# Substitutions in a minibinder against the FMN reductase NtaB

The target is FMN reductase (NADH) NtaB, from Gammaproteobacteria.

Target sequence: MATATALPMHDDTTIDPQALRNALGCFATGVTIVTTRGEDGSPVGLTVNSFSSVSLEPPLVLWSLVRRSPSRAAFERATHFTVNVLTTGQRDLSQRFATARPDKFEGVRWWAGAGGAPVIEGCLAHFQCRQALRYDGGDHDIFLGRVEDFDASPAGEPLVFVTGRYHQARPADGPDKTA

Starting minibinder sequence: NELEERLEKLKEELKEIVDEYVDDEELKEFFKDDIDELVAYAIEEADYEEEDFLNKLINEVLDSFVDMMDFYGYNVEGADLGGMSIKELRELYQ

Co-folded model of the target and the binder:
């Protein structure tokens, strides 16, 4: 396990948590559901917008999980997790998995992937990962995964998250046609 | 009973936070429904044999609520609301 060394900070810095959260929300992301298995074999999953690529050789990705999450124990123990990249048609699924409700997986079609981690039907892409390392990220744990298998199905449009709201992507090469 | 009354009050306080903070009406209703189910599930899953089960039950509910709100861009733990704050709710059940 690697831990980043804390940088010296001036004690006179007062950061408004809501203002920081709002500013962070300006960075548009996709939306994912990260899944694994609990100790009892039950499926575990939650909506995450912190997914990022890290490396192609070796093939690495990361995501972060708030340390208070009820799912933390499952992901800490897990040998594998799946990153399920969502389409615009999966907005309701995103909302459901952003909660701690016990019935998240009810009615959800999924299959066991690497290490048993659920692979959710209908996603834009999947990255089936072995957990490689875990880093201390302050109030989050950062999970680094080594991709063992993946697929992409660009039949749908990616679900976008920015300013705390769901959006659709559109090509950036279209000029602004308003006057 | 006292436990049920406290949990109903907790649900009401959390719904007030949603009403004051969330500006999307569809999302408001979704969060309010989630609060009801979260509390109901926490009651069913609590380990009543644990010495400090009520404190653990309440903090589990509050942590889940805070995490949900944080995903949608609301830092409710530091909110200055007219009602009880999350910090005050955590301390009330210590």
């Amino acid at each position: 396990m690697a831990t980043a060394t804390a940088l010296p900070m001036h004690d006179d810095t007062t950061i408004d948590p809501q203002a920081l959260r709002n500013a962070l929300g300006c960075f548009a992301t996709g939306v994912t559901i990260v899944t694994t298995r609990g100790e009892d074999g039950s499926p575990v999953g939650l909506t995450v917008n912190s997914f990022s690529s890290v490396s192609l050789e070796p093939p690495l990705v990361l995501w972060s999980l708030v340390r208070r999450s009820p799912s933390r124990a499952a992901f800490e123990r897990a040998t594998h997790f799946t990153v399920n990249v969502l389409t615009t048609g999966q907005r309701d699924l995103s909302q459901r998995f952003a909660t701690a409700r016990p019935d998240k997986f009810e009615g959800v079609r999924w299959w066991a992937g690497a290490g048993g981690a659920p692979v959710i039907e209908g996603c834009l892409a999947h990255f089936q990962c072995r957990q490689a390392l875990r880093y201390d990220g302050g109030d989050h744990d950062i999970f680094l995964g080594r991709v063992e298998d993946f697929d992409a199905s660009p039949a749908g449009e990616p679900l976008v998250f920015v300013t705390g709201r769901y959006h659709q992507a559109r090509p950036a090469d279209g000029p602004d046609k308003t006057a | 009973n006292e436990l049920e009354e406290r949990l109903e009050k907790l649900k009401e306080e959390l719904k007030e936070i949603v009403d004051e903070y969330v500006d999307d009406e569809e999302l408001k209703e979704f969060f309010k429904d989630d609060i009801d189910e979260l509390v109901a599930y926490a009651i069913e899953e609590a380990d009543y044999e644990e010495e400090d089960f009520l404190n653990k039950l309440i903090n589990e509910v509050l942590d889940s609520f805070v995490d949900m709100m944080d995903f949608y861009g609301y830092n409710v733990e530091g909110a200055d609301l007219g009602g009880m704050s999350i910090k005050e709710l955590r301390e009330l059940y210590q």

Every structure and every shift in binding described here comes from computation, not experiment.

## Acidic residues opposite the target's arginines

The first design carries D63R, in the binder's helix 3, where Asp63 lies against the target's Arg68 and forms a salt bridge with it. By the model, it is less likely to bind than the starting design, which remains the parent for the next substitution. The variant cannot be placed on the target with confidence, but repulsion between two arginines is a reasonable explanation.

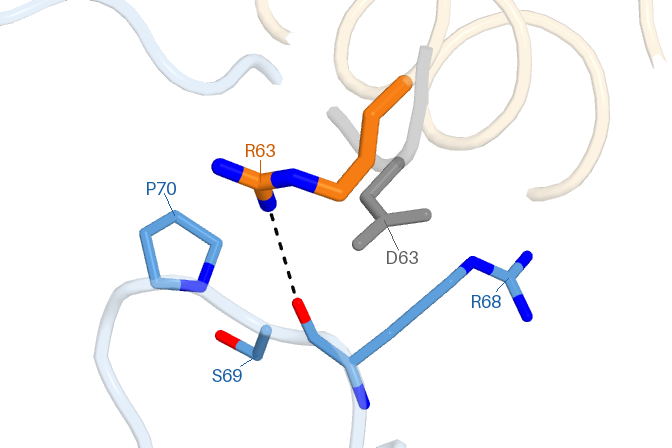
D63R beside the target's Arg68, Ser69 and Pro70, with the old side chain gray, the new one orange and target residues blue. Each close-up shows one of several predicted models, with close polar atoms joined by dashes; only those that persist from model to model count as bonds in the text.

D34N removes a charge from helix 2, where Asp34 touches the target's Thr99 and pairs with its Arg101. The model finds this design more likely to bind, and it becomes the parent. Asn34 only grazes those residues, while the binder's Tyr21 gains a hydrogen bond to the target's Gln18. A salt bridge does not always repay the cost of stripping water from a charge, which may favor a neutral group here.

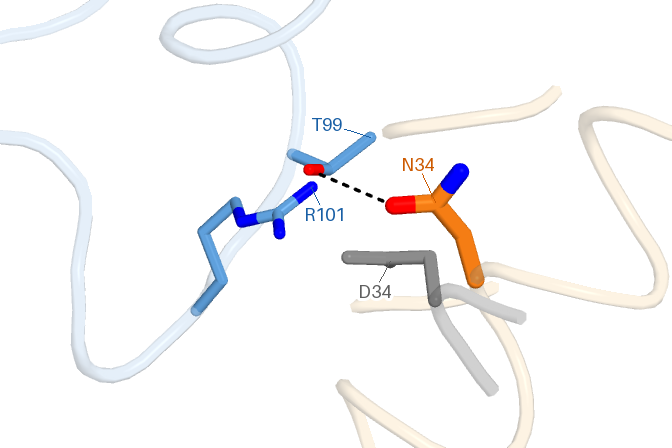
D34N with the target's Thr99 and Arg101.

## Around the target's Thr99 and Tyr166

M68L changes a helix 3 methionine that rests on the target's Thr99. Binding is predicted to be more likely, so the substitution is kept. Leu68 touches the target's Ala98 as well as Thr99, and the binder's Asp23 and Asp63 gain salt bridges to the target's Arg165 and Arg68, respectively. Leucine is less flexible than methionine and may make a steadier surface for this patch of small side chains.

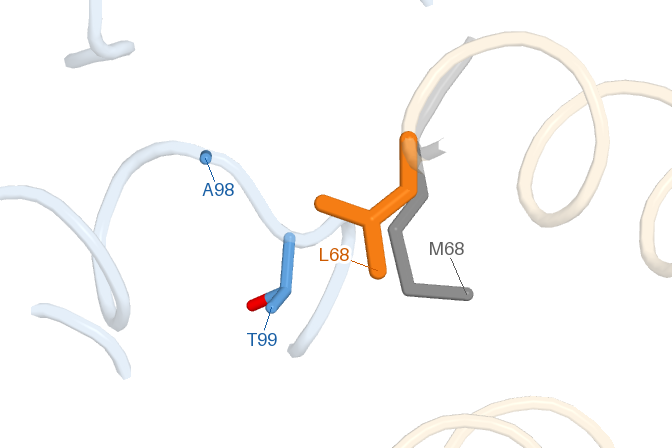
M68L with the target's Ala98 and Thr99.

D24P falls in the loop before helix 2, where Asp24 forms a salt bridge with the target's Arg165. The design is far less likely to bind, by the model, and is dropped. No reliable arrangement of the complex emerges. Proline lacks both the charge and a backbone NH, and it restricts the backbone, so the loop may lose its shape along with its partner.

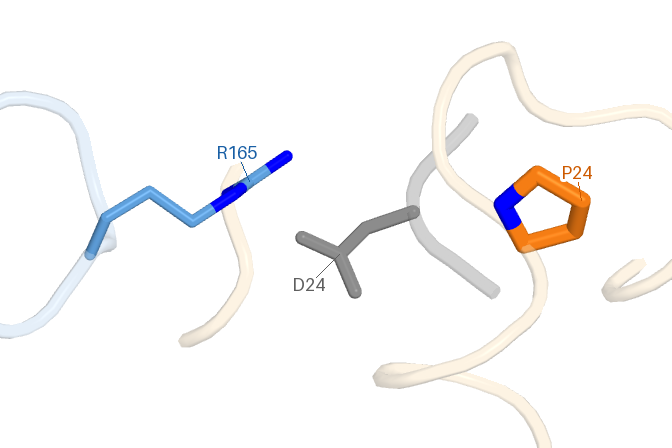
D24P near the target's Arg165, with the variant laid onto the parent's pose.

In Y41R, the residue replaced is a helix 2 tyrosine that leans on the target's Pro102. The model makes binding much less likely, and the parent stands. Arg41 still touches that proline and pairs with the target's Asp103, but it also comes close to the target's Arg101. Aromatic rings stack well on proline, and losing that fit while approaching a like charge probably outweighs the new salt bridge.

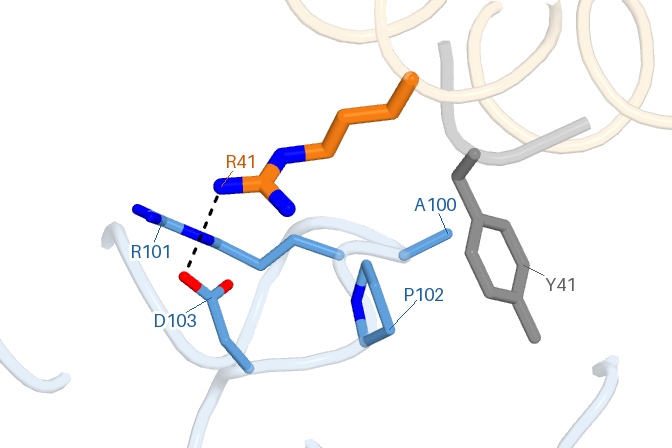
Y41R with the target's Arg101, Pro102 and Asp103.

Y72A cuts back a helix 3 tyrosine that nestles against the target's Phe161 and Tyr166, with a hydrogen bond to Tyr166 and a backbone one to the target's Arg165. This design is far less likely to bind in the prediction, so Tyr72 stays. The model no longer settles on a binding position, presumably because a methyl group cannot cover the aromatic patch as the ring does.

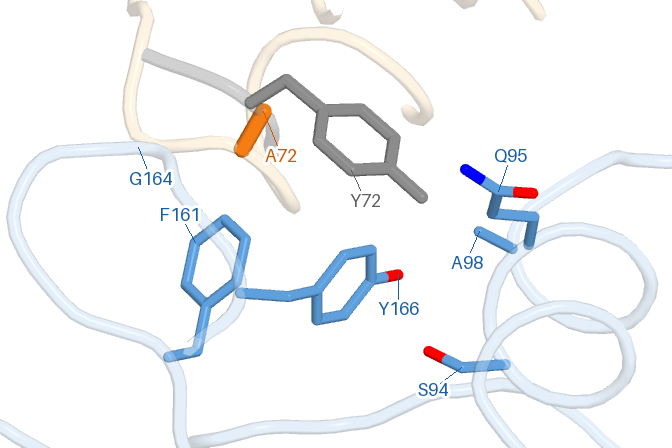
Y72A among the target's Ala98, Phe161 and Tyr166.

L38I swaps one isomer for another in helix 2, where Leu38 just brushes the target's Ala100. The result is more likely to bind, by the model, and becomes the parent. Ile38 sits against the target's Thr99, the binder's Asn34 gains a hydrogen bond to that threonine, and the binder's Glu37 settles against the target's Arg101. Branching nearer the backbone may seat the helix better on this target loop.

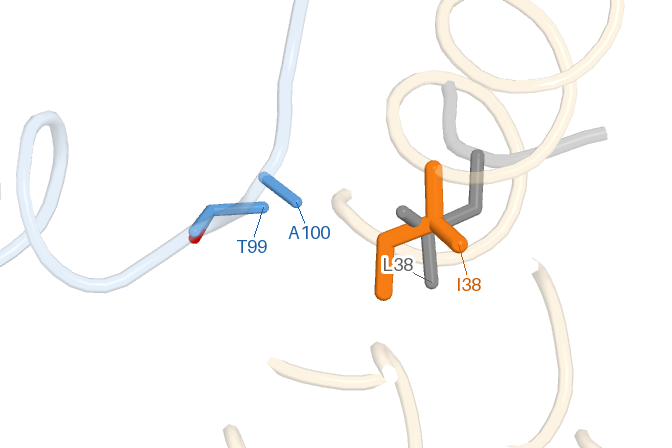
L38I with the target's Thr99 and Ala100.

## Helix 1 and the target's Gln18 and Arg68

I17V removes a methyl group from Ile17, a helix 1 residue with no lasting contact with the target. The model rates the design less likely to bind, and it is set aside. Val17 also stays clear of the target, yet the binder loses Tyr21's hydrogen bond to target Gln18 and Asp63's salt bridge to target Arg68. The effect looks indirect, perhaps through looser packing within the binder.

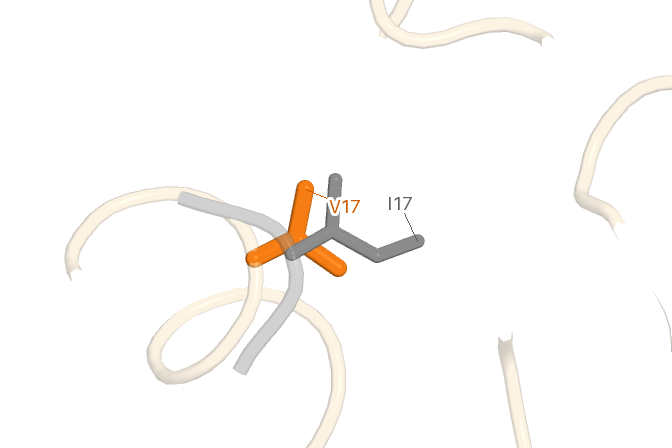
I17V, with no target residue near enough to draw.

D67E lengthens a helix 3 aspartate that touches the target's Arg68 and pairs with its charge. Binding becomes far less likely in the model, leaving the parent unchanged. Glu67 reaches instead to the target's Val66 and Ser69, hydrogen bonding to the serine. The binder's Asp63 also loses its salt bridge to Arg68, so the cost may lie in taking both acidic partners from that arginine.

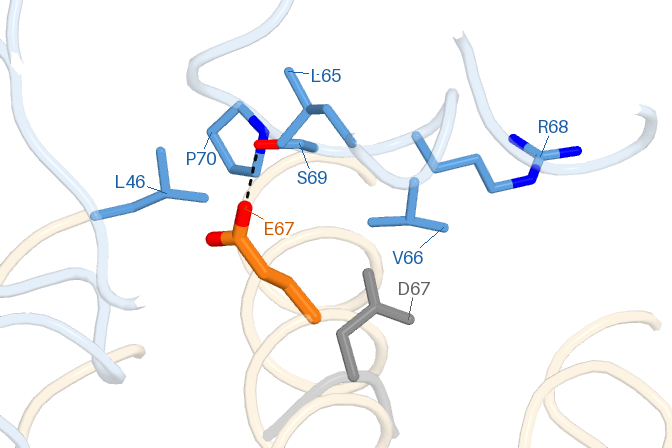
D67E with the target's Val66, Arg68 and Ser69.

The next design is Y21R/A40L/N75D. In the parent, Tyr21 hydrogen bonds to the target's Gln18, Ala40 touches target Pro102, and the loop residue Asn75 lies against target Pro17 and Gln18, with a backbone hydrogen bond to the latter. The combination is predicted less likely to bind and is not kept. The binder's new Arg21 finds no steady partner, Leu40 still touches the proline, and Asp75 gains a salt bridge to the target's Arg21. The lost tyrosine bond may matter, but this design cannot separate the three effects.

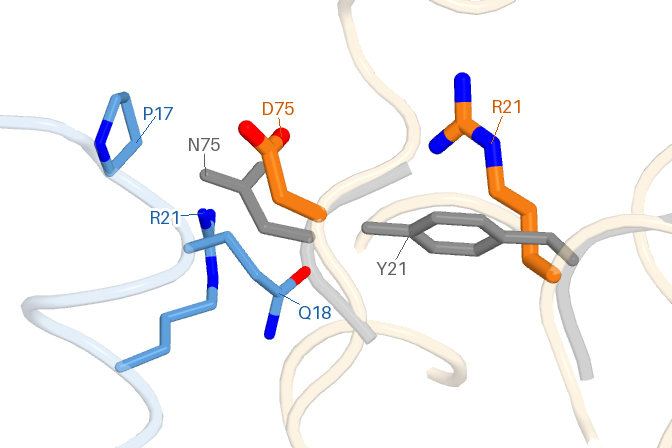
N75D and Y21R with the target's Pro17, Gln18 and Arg21.

R90L replaces a helix 4 arginine that sits near the like charge of the target's Arg68. By the model, this design is much less likely to bind, and Arg90 is retained. The variant has no dependable placement, and the contacts do not explain why. The binder's arginine may help balance its many acids or support its fold, despite the apparent repulsion.

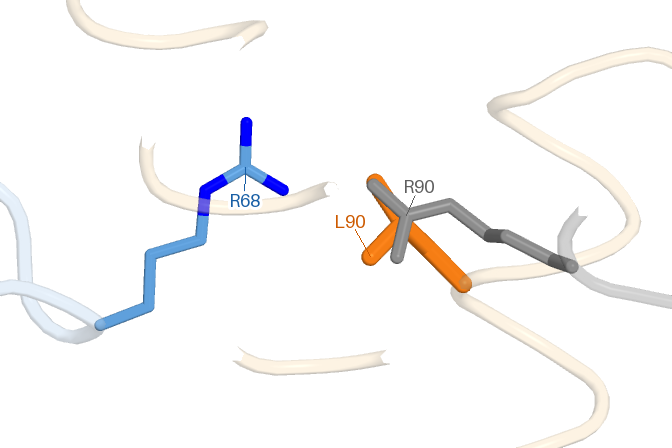
R90L near the target's Arg68, with the variant overlaid on the parent's pose.

N75D now comes alone, changing the asparagine that lies against the target's Pro17 and Gln18. The model finds it about as likely to bind as the parent, which stays. Asp75 keeps the backbone hydrogen bond to Gln18 and trades the proline contact for a salbridge with the target's Arg21, apparently an even exchange. This points to Y21R, A40L or their interplay with N75D as the trouble in the earlier combination.

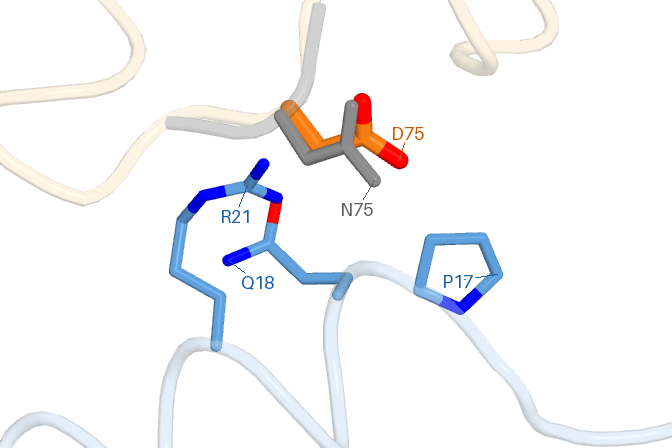
N75D with the target's Pro17, Gln18 and Arg21.

## Helices 2 and 3 and their loops

N59Y/D63V/Y72F alters helix 3, where Asn59 has no steady target contact, Asp63 pairs with the target's Arg68, and Tyr72 rests on the target's Phe161 and Tyr166. The design comes out far less likely to bind in the model and is discarded. Tyr59 finds no partner, Val63 touches the arginine without a salt bridge, and Phe72 keeps the ring contacts without the hydrogen bond to Tyr166. Either polar loss could contribute, though neither is isolated here.

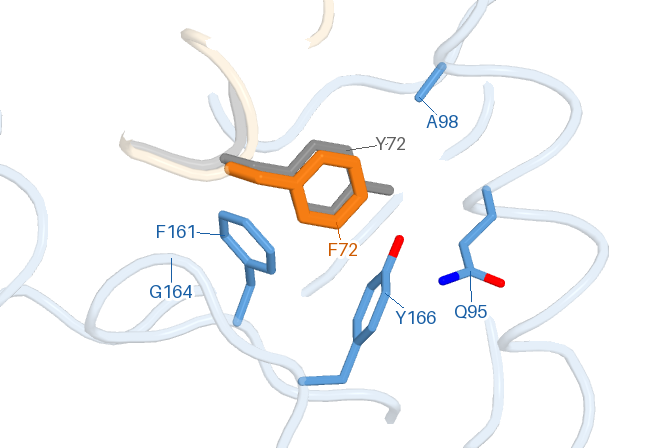
Y72F with the target's Ala98, Phe161 and Tyr166.

D24W/E37Q/E44K replaces three binder acids: Asp24 pairs with the target's Arg165, Glu37 pairs with target Arg101, and Glu44 skims target Pro102. Binding is predicted to be far less likely, so none is carried forward. The binder shifts, with Trp24 lying on the target's Thr163 and Gly164, Gln37 hydrogen bonding to Arg101, and Lys44 making no lasting contact. Giving up so much negative charge opposite an arginine-rich surface is a plausible cause, as is tryptophan's bulk.

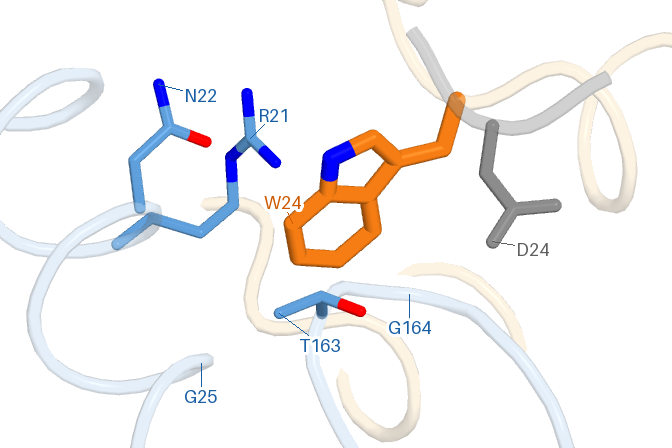
D24W by the target's Thr163 and Gly164, with the parent laid onto the new pose.

In N34S/D67E/N75D, the outgoing residues are Asn34, hydrogen bonded to the target's Thr99; Asp67, paired with target Arg68; and Asn75, against target Pro17 and Gln18. The model judges this design more likely to bind, and it becomes the parent. Ser34 keeps the bond to Thr99, Glu67 touches the target's Val66 and bonds to its Ser69, and Asp75 pairs with the target's Arg21.

Alone, D67E is strongly unfavorable in the model and N75D is neutral. This time the binder's Asp63 keeps its salt bridge to the target's Arg68, which may let Glu67 move away at less cost. Ser34 could be what permits this, but it is never tested alone, so the credit belongs to the combination.

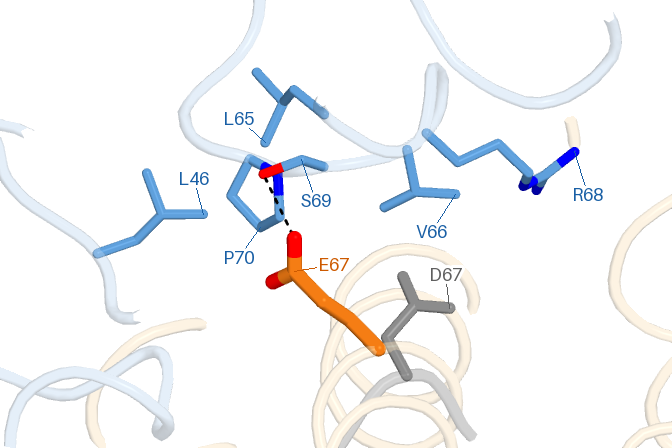
D67E in the combined design, with the target's Val66, Arg68 and Ser69.

## The edges of the interface

R90G removes the side chain of the binder's Arg90, which now lies against the target's Arg68 despite their like charges. The design is less likely to bind, by the model, and the parent is kept. Gly90 hardly reaches that arginine, which gains the binder's Glu77 as a partner, while the binder's Asp75 loses its salt bridge to target Arg21. Glycine may loosen helix 4, but leucine also fares poorly here, suggesting that arginine itself contributes something.

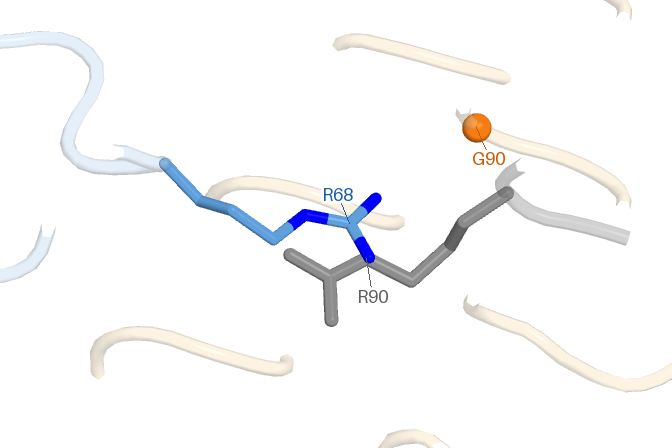
R90G with the target's Arg68.

Y74R changes a binder loop tyrosine in only glancing contact with the target's Gln18 and Arg21. The prediction makes binding less likely, and Tyr74 stays. Arg74 touches the same residues just as lightly, while the binder's Glu44 and Arg90 lose their packing against the target's Pro102 and Arg68. A positive charge near the target's Arg21 may be unwelcome, though the local contacts offer little explanation.

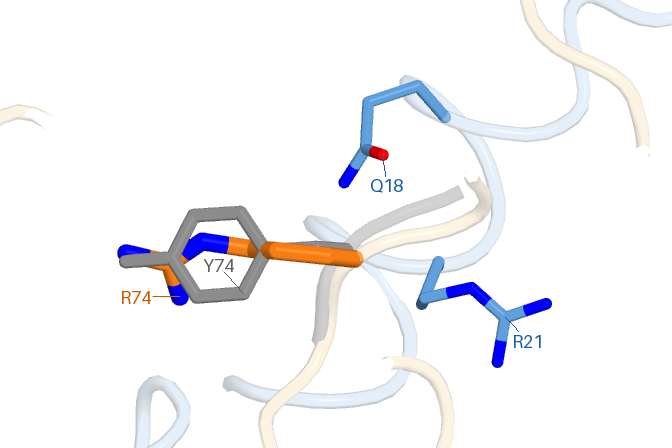
Y74R with the target's Gln18 and Arg21.

A40H enlarges a helix 2 alanine that scarcely reaches the target's Pro102. By the model, the design is less likely to bind than the parent, and it is not adopted. His40 makes fuller contact with the proline and nothing is lost elsewhere, so the contacts do not account for the result. The position may prefer a small, helix-favoring residue, which would also fit the earlier design containing A40L.

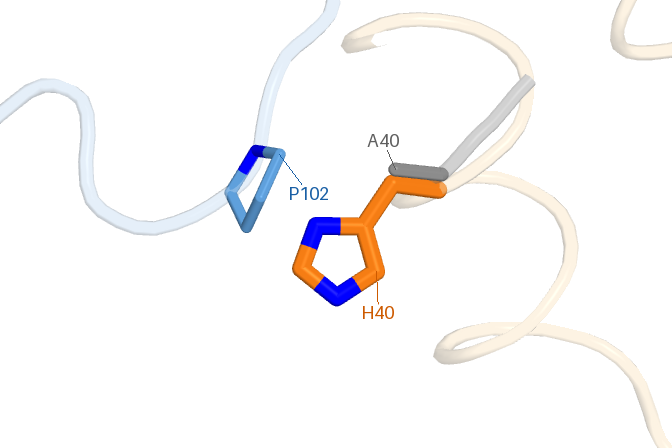
A40H with the target's Pro102.

## The whole interface

The best design carries N34S/L38I/D67E/M68L/N75D. By the model, it is far more likely to bind than the starting design, and its interface is predicted with confidence.

Final sequence: NELEERLEKLKEELKEIVDEYVDDEELKEFFKDSIDEIVAYAIEEADYEEEDFLNKLINEVLDSFVELMDFYGYDVEGADLGGMSIKELRELYQ

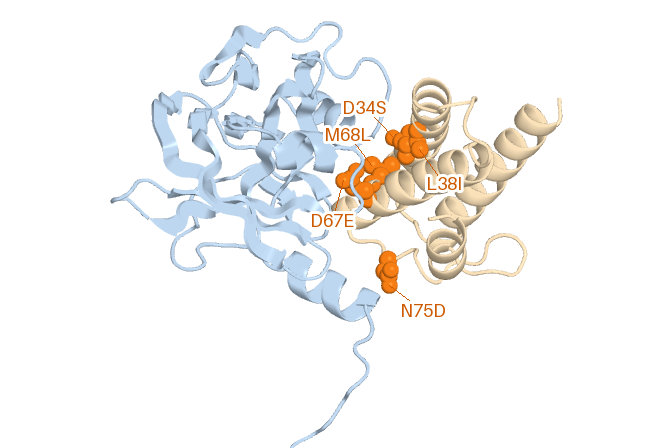
The final complex, with the target pale blue, the binder pale orange and side chains that differ from the start as orange spheres.

The predictions favor an aromatic center on the binder's helix 3. Phe71 lies against the target's Thr47, Val48, Asn49 and Phe161, although no substitution tests it, and Tyr72 meets the target's Phe161 and hydrogen bonds to its Tyr166. The target's stretch from Ala98 to Pro102 is best matched by branched hydrophobic residues at binder positions 38 and 68, a neutral hydrogen-bonding group at 34, alanine at 40 and tyrosine at 41.

Around that center, the model favors binder acids facing target arginines: Asp24 with Arg165, Glu26 with Arg91, Glu37 with Arg101, Asp63 with Arg68, and Asp70 and Asp75 with Arg21. An extra salt bridge is no guarantee of a gain, however, and the binder's Asp75 and Glu67 are favored only in combination with Ser34.

The predictions argue against new positive charges near those arginines, removing the ring at binder position 41 or 72, and proline at 24. They also favor leaving the binder's Ile17, Tyr74 and Arg90 in place, even though their contacts with the target look absent, faint or repulsive.